# Nanobody design review: a halobacterial DUF7344 protein

The target is a DUF7344 domain-containing protein from Halobacteria, possibly represented here by a single domain.

Target sequence: MTQQQLYPREIDDLLNLIANHRRRSVLSYFRDSTADVTSVSTLANEISDQCPGDAERVARQLHHSALPRLADAGVVDYDARSNVVQYRGHTELEILLDGIADL

Starting nanobody: QVQLVESGGGSVQAGGSLRLSCAASGNISSIKVMGWFRQAPGKEREGVAALDLVRGKTYYADSVKGRFTVSLDNAKNTVYLQMNSLKPEDTALYYCAAAPYPGFGRRFQTDFYNYWGQGTQVTVSA

Predicted complex (target, then binder):
Amino acid sequence: MTQQQLYPREIDDLLNLIANHRRRSVLSYFRDSTADVTSVSTLANEISDQCPGDAERVARQLHHSALPRLADAGVVDYDARSNVVQYRGHTELEILLDGIADL
Amino acid sequence: QVQLVESGGGSVQAGGSLRLSCAASGNISSIKVMGWFRQAPGKEREGVAALDLVRGKTYYADSVKGRFTVSLDNAKNTVYLQMNSLKPEDTALYYCAAAPYPGFGRRFQTDFYNYWGQGTQVTVSA
């Protein structure tokens, strides 16, 4: 199988996705998880020490900003009514995150 | 192509120990994750443990955490599953699997893995 090649704009889009610390914290949560589903409250509690504000504020920011942005990119499915987050995965994004986490 | 061969299965009384081996061969330099799965009669195949080969990080299902340990012997290209304090509910056909991708949150999903062994039977009697 030949190596997958990304166009410059696709690389820019991936870098923009990880340019935000809350979005990186969400991805890192799933990086270390054995499951691909969680609740917004569990997620907020687990990442709150990496984000400004308490867990309640983090949960609101996830609901209004970070999760919708990741959902628009197809990285998660987010059901605002049930507050369930389903991680769908993104191979290139995961490779990029692993690369910067080790720097 | 990657080939995976499990060994080390057998019968043991509850409370006993076994060590499973998964020997990998072929184009193994591309592999980033290895996983252990099991399938009990009448049940679906379930994830048990996984090893991120790049970061050296291990992951365990809640049902085996503290009892099972994954390790790697780079010189032999072999991943081990040390199973201690075995219970009758651990009885299953055990498989190793390998994938060339990081697999955030999906290392316990069967469809994440590209390569599979044929399995080794573990039987734990009461």

The target's site comprises helical residues Leu27, Phe30 to Asp32, Thr91, Glu94, Ile95, Leu97 and Asp98, strand residue Tyr87, and loop residues Met1, Ser33 to Asp36 and Arg88 to His90. Numbering is sequential along each chain, not an antibody scheme.

All structures and binding effects described here are predicted, not measured. Each variant modifies the incumbent, the best design so far, and is compared with it.

## 1. Thr58Ala

The nanobody's Thr58, in CDR2, has no persistent contact with the target. With alanine there, predicted affinity rises, and the change is kept. Ala58 makes no steady contact either, but neighboring Lys57 now packs against the target's Asp32, suggesting an indirect effect on the loop.

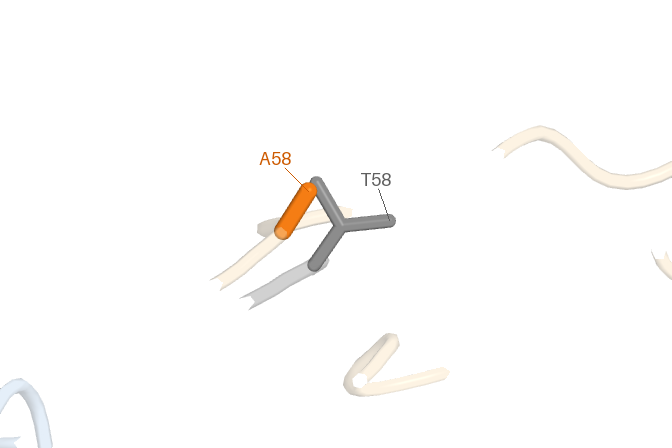
Thr58Ala, with the old side chain gray and the new one orange; target residues, blue in these close-ups, are too distant to appear. Here and below, any dashes link polar atoms that lie close in one sampled model; a bond that most other predictions lack is treated as absent in the text.

## 2. Tyr101Ser

Tyr101, in CDR3, rests against the target's Thr91. The serine variant outperforms in silico and becomes the incumbent. Ser101 still touches Thr91, while the nanobody's Lys32 gains contact with target Ile95, and its Phe104 with target Leu27. Removing the bulky ring may let the loops settle closer.

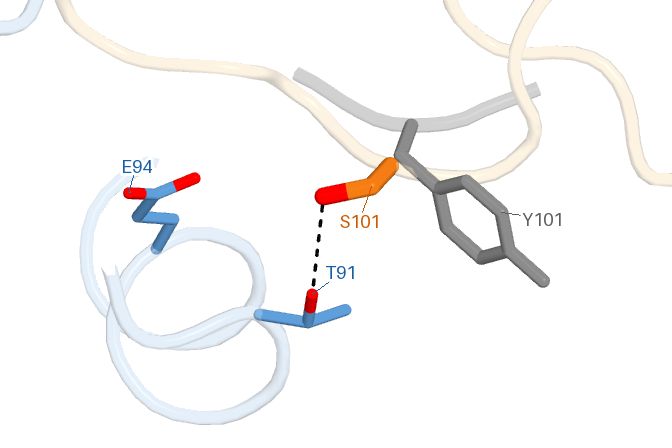
Tyr101Ser beside target Thr91 and Glu94.

## 3. Gly103Asp

The backbone of CDR3's Gly103 hydrogen-bonds to the target's Glu94. Aspartate comes out far behind in the prediction, with no reliable binding pose. A side chain may crowd this tight approach, and an acidic one would probably also repel Glu94.

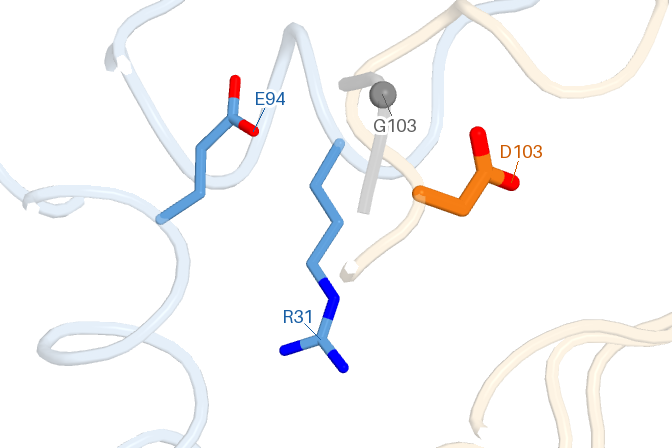
Gly103Asp with target Arg31 and Glu94.

## 4. Ser101Arg and Phe104Leu

In CDR3, Ser101 touches target Thr91. Phe104 sits among the target's Leu27, Phe30, Arg31, Tyr87, Glu94, Leu97 and Asp98, and its backbone hydrogen-bonds to Glu94. Predicted affinity falls sharply, and no dependable pose emerges. Leucine may underfill this pocket, or arginine may crowd position 101; the pair cannot separate these explanations.

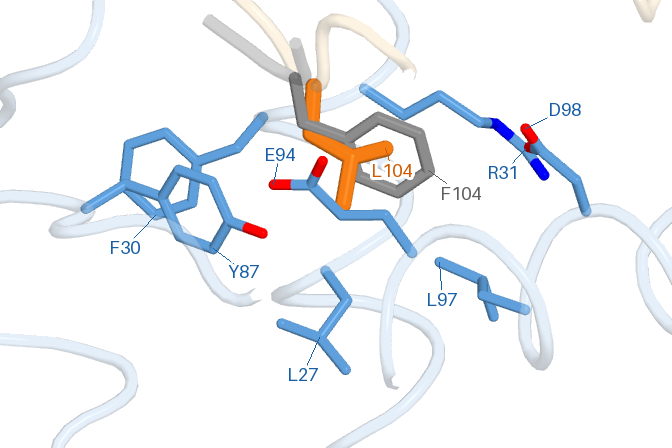
Phe104Leu among target Leu27, Phe30, Arg31, Tyr87, Glu94, Leu97 and Asp98.

## 5. Lys32Arg and Gln109Arg

CDR1's Lys32 lies against target Ile95, and CDR3's Gln109 hydrogen-bonds to target Asp36. This variant is superior by the score, so both changes carry forward. Arg32 retains the Ile95 contact, and Arg109 forms a salt bridge with Asp36. The new charge pair is a plausible reason, although neither change is tested alone.

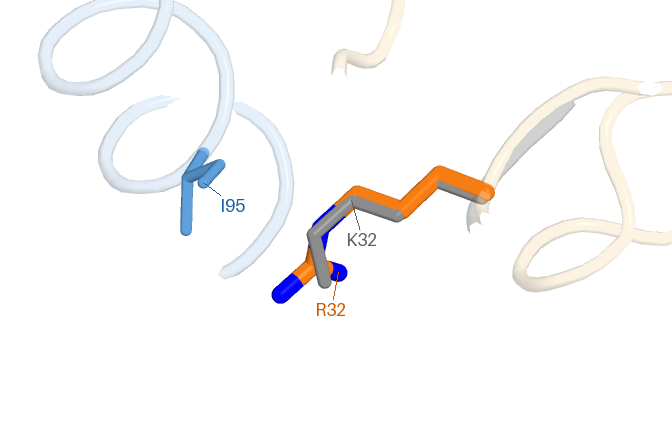
Lys32Arg next to target Ile95.

## 6. Tyr59Trp

CDR2's Tyr59 lies across the target's Asp32 and Thr34. Tryptophan finishes about level in the prediction, and the incumbent stays. Trp59 keeps both contacts and adds a hydrogen bond to the Asp32 backbone, while the nanobody's Lys57 and Arg106 pack against Asp32 and Asp36, respectively. The extra contacts bring no clear gain, so either ring appears adequate.

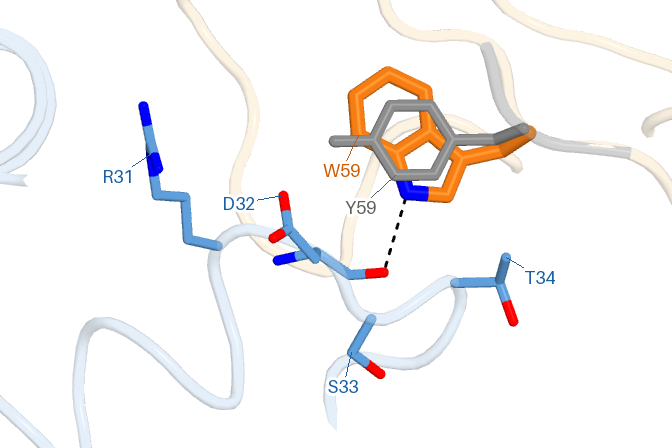
Tyr59Trp with target Arg31, Asp32, Ser33 and Thr34.

## 7. Phe104Asp

The nanobody's Phe104 fills the pocket lined by target Leu27, Phe30, Tyr87 and Leu97. The aspartate variant underperforms badly in silico and cannot be placed with confidence. It probably sacrifices hydrophobic packing while bringing negative charge near the target's Glu94 and Asp98.

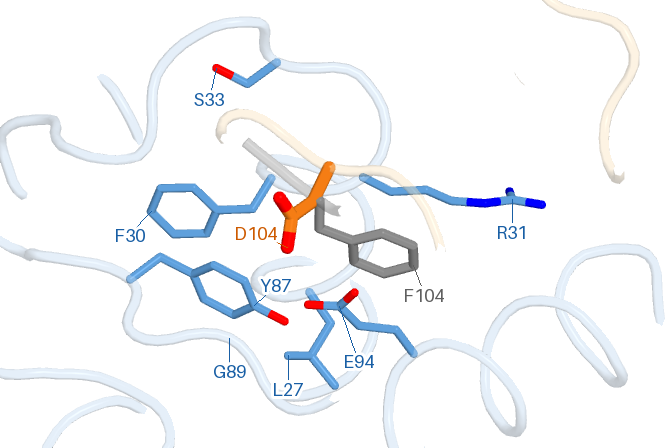
Phe104Asp, overlaid on the incumbent's pose, with target residues including Leu27, Phe30, Tyr87 and Glu94.

## 8. Pro102Asp

CDR3's Pro102 packs against target Glu94 and Ile95. With aspartate, predicted affinity falls steeply. Asp102 gives up that packing and sits near the like-charged target Asp98. The nanobody also loses its hydrogen bonds from Ser101 to Thr91 and from Gly103 to Glu94, and Tyr59's contact with Thr34. Repulsion and the loss of proline's rigidity may both unsettle the loop.

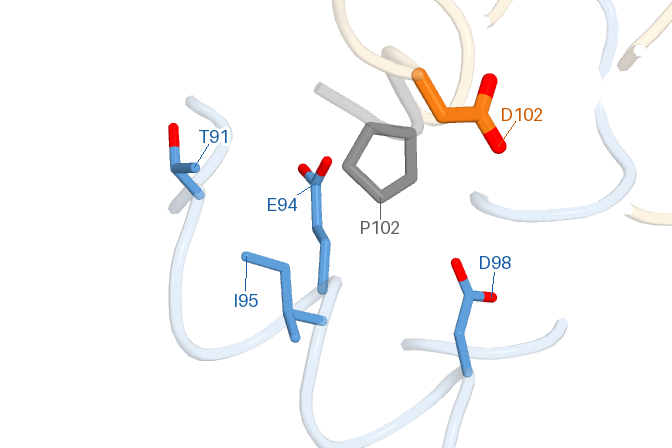
Pro102Asp near target Thr91, Glu94, Ile95 and Asp98.

## 9. Tyr59Asp and Phe108Val

Tyr59 covers target Asp32 and Thr34, and CDR3's Phe108 also leans on Thr34. The pair is far inferior by the score. Asp59 retains only the Thr34 contact, and Val108 hardly reaches that residue. Ser101's hydrogen bond to target Thr91 and Phe104's contact with target Asp98 disappear. Losing two rings and placing an acid near Asp32 could each contribute.

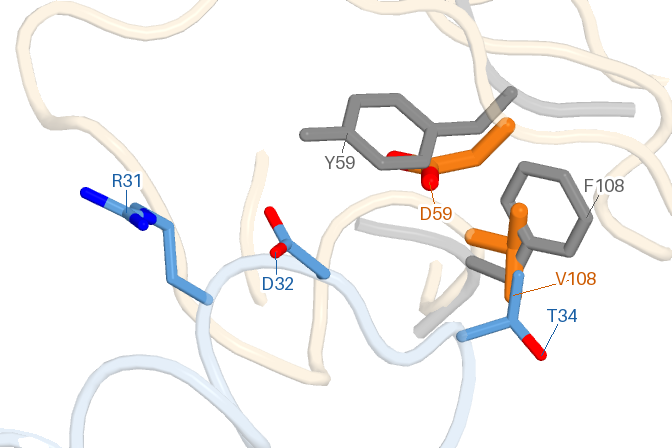
Tyr59Asp and Phe108Val with target Arg31, Asp32 and Thr34.

## 10. Tyr59Leu

Leucine replaces the CDR2 tyrosine that spans target Asp32 and Thr34. The variant comes out behind in the prediction. Leu59 touches only Asp32, and CDR3 loses Ser101's hydrogen bond to Thr91, Phe104's contact with Asp98 and Arg107's hydrogen bond to the Arg31 backbone. Hydrophobicity alone seems a poor substitute for a broad, flat ring.

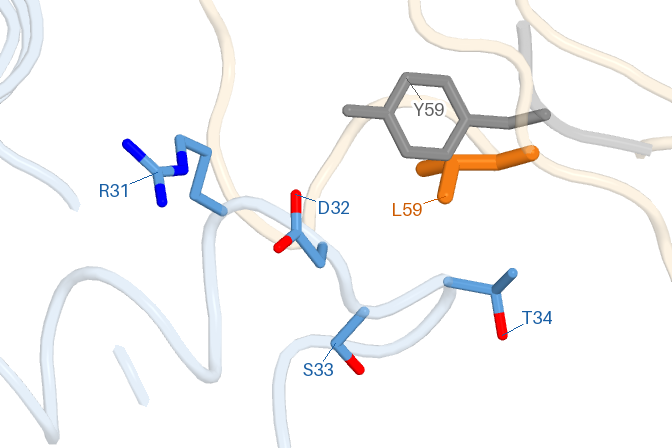
Tyr59Leu with target Arg31, Asp32, Ser33 and Thr34.

## 11. Gly103Leu and Phe104Trp

Both original CDR3 residues hydrogen-bond to target Glu94 through their backbones, and Phe104 occupies the pocket. Together the changes underperform by a wide margin in silico, leaving no credible pose. Added bulk may obstruct the loop's approach, but this variant alone cannot show at which position.

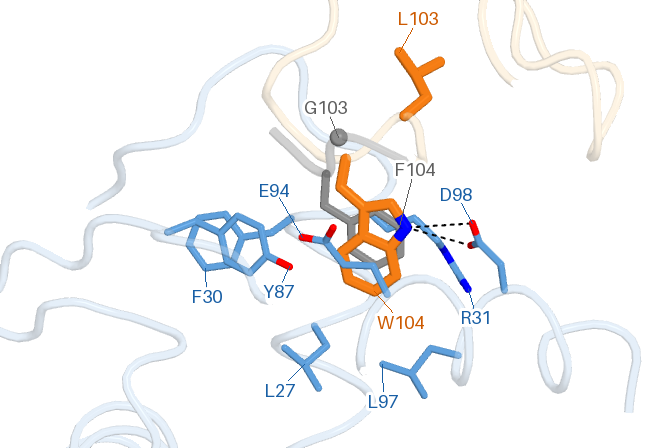
Gly103Leu and Phe104Trp with target residues including Leu27, Phe30, Tyr87 and Glu94.

## 12. Met34Val and Phe104Trp

CDR1's Met34 has no steady target contact, whereas Phe104 fills the pocket. Predicted affinity is essentially unchanged, and neither change is kept. Val34 also stays out of contact, and Trp104 reproduces the pocket contacts and backbone hydrogen bond. The nanobody's Tyr59 gains a hydrogen bond to target Asp32 but leaves Thr34. The pocket appears to accept a larger aromatic, making Leu103 the likelier problem in variant 11.

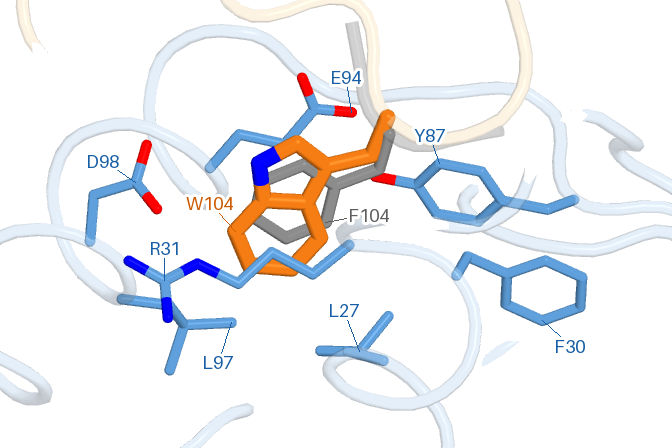
Phe104Trp among target Leu27, Phe30, Arg31, Tyr87, Glu94, Leu97 and Asp98.

## 13. Tyr59Arg

Arginine takes the place of the CDR2 ring resting on target Asp32 and Thr34. The result is much inferior by the score. Yet Arg59 keeps both contacts, forms a salt bridge with Asp32 and hydrogen-bonds to its backbone, while Ser101 loses its hydrogen bond to target Thr91. These contacts do not explain so large a drop, though the outcome fits a preference for an aromatic at position 59.

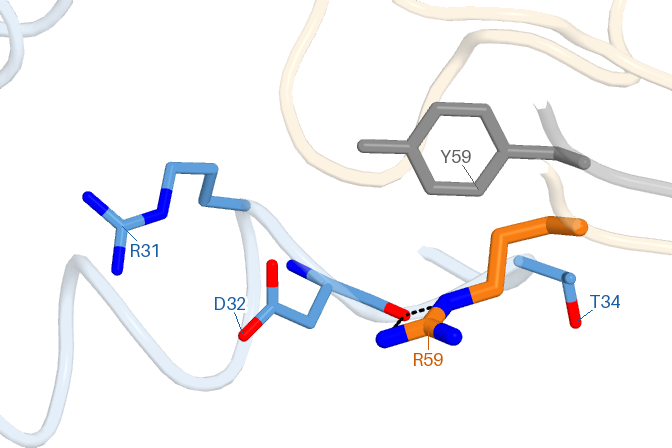
Tyr59Arg beside target Arg31, Asp32 and Thr34.

## 14. Gly105Asp

CDR3's Gly105 makes backbone-to-backbone hydrogen bonds with target Phe30, Ser33 and Asp36. Predicted affinity falls heavily with aspartate, and the pose becomes uncertain. Such close backbone pairing probably leaves little room for a side chain, especially an acidic one near Asp36.

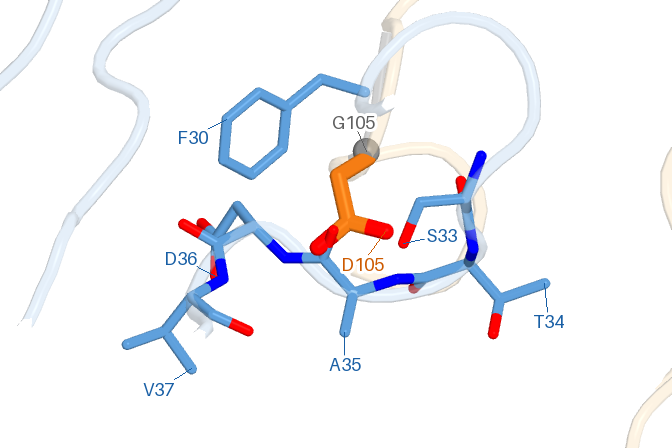
Gly105Asp, overlaid on the incumbent's pose, with target Phe30 and Ser33 to Val37.

## 15. Phe104Ile and Gly105Asn

Phe104 supplies the pocket packing, and Gly105 pairs with the adjacent target backbone. This combination comes out well behind in the prediction, without a trustworthy pose. Isoleucine may fit the pocket poorly, and asparagine may crowd the backbone despite being neutral. Their separate effects are unknown.

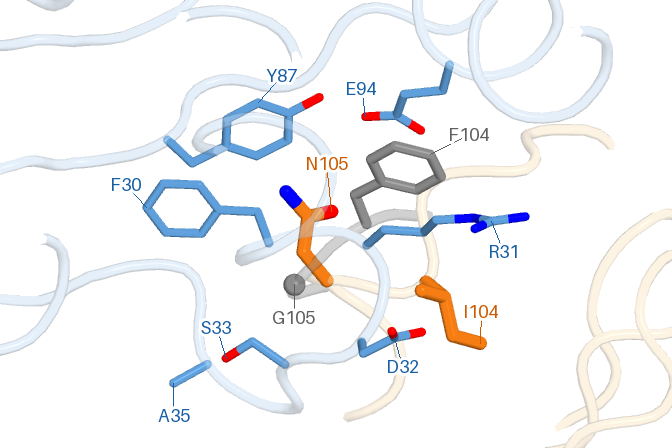
Phe104Ile and Gly105Asn, overlaid on the incumbent's pose, with target residues including Phe30, Arg31, Ser33, Tyr87 and Glu94.

## 16. Arg107Ser

CDR3's Arg107 hydrogen-bonds to the backbone of target Arg31. Serine underperforms severely in silico. Ser107 makes no lasting contact, Ser101 loses its hydrogen bond to target Thr91, and Pro102 leaves target Ile95. An unfavorable pairing of the nanobody's Asp52 with target Asp98 also disappears, without rescuing the variant. Arginine's reach probably helps hold the whole loop in place.

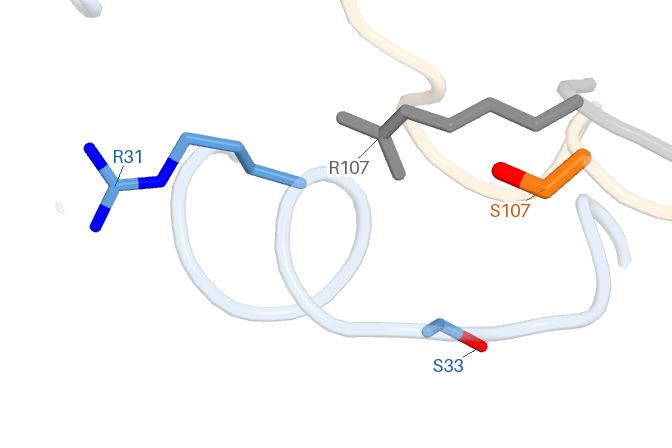
Arg107Ser with target Arg31 and Ser33.

## The best design and what the target wants

Variant 5 is the best overall, carrying Lys32Arg, Thr58Ala, Tyr101Ser and Gln109Arg. It is far superior to the start by the score, and its interface is modelled with confidence.

Final sequence: QVQLVESGGGSVQAGGSLRLSCAASGNISSIRVMGWFRQAPGKEREGVAALDLVRGKAYYADSVKGRFTVSLDNAKNTVYLQMNSLKPEDTALYYCAAAPSPGFGRRFRTDFYNYWGQGTQVTVSA

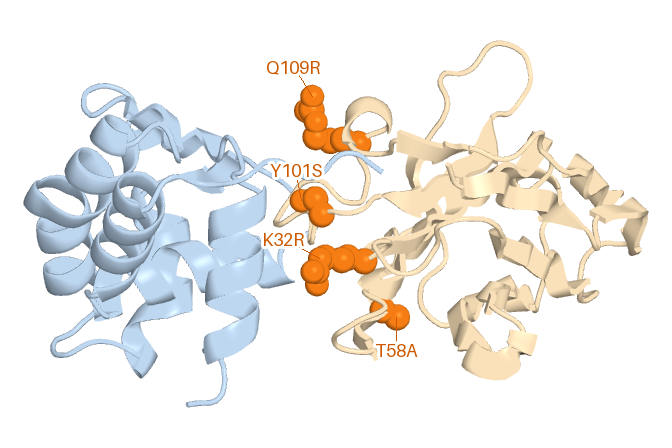
The final complex, with the target pale blue, the nanobody pale orange and side chains that differ from the start as orange spheres.

The predictions favor a CDR3 that places a large aromatic at position 104, phenylalanine or apparently tryptophan, in the target pocket formed around Leu27, Phe30, Tyr87 and Leu97. Glycines at 103 and 105 let the backbone hydrogen-bond closely on either side. Proline suits position 102, and serine is preferred to tyrosine at 101.

Around this core, the predictions favor Arg107 reaching the target's Arg31 backbone and an aromatic at 59 covering target Asp32 and Thr34. The nanobody's Arg32 and Arg109 are supported as a pair. Its Arg55 and Arg106 form modelled salt bridges with target Asp32 and Glu94 but are never varied, and Phe108, on Thr34, is never changed alone.

The changes to avoid, on this computed evidence, are acids at nanobody positions 102 to 105, side chains on the two flanking glycines, a short residue at 107 and a nonaromatic one at 59, even when it adds a salt bridge.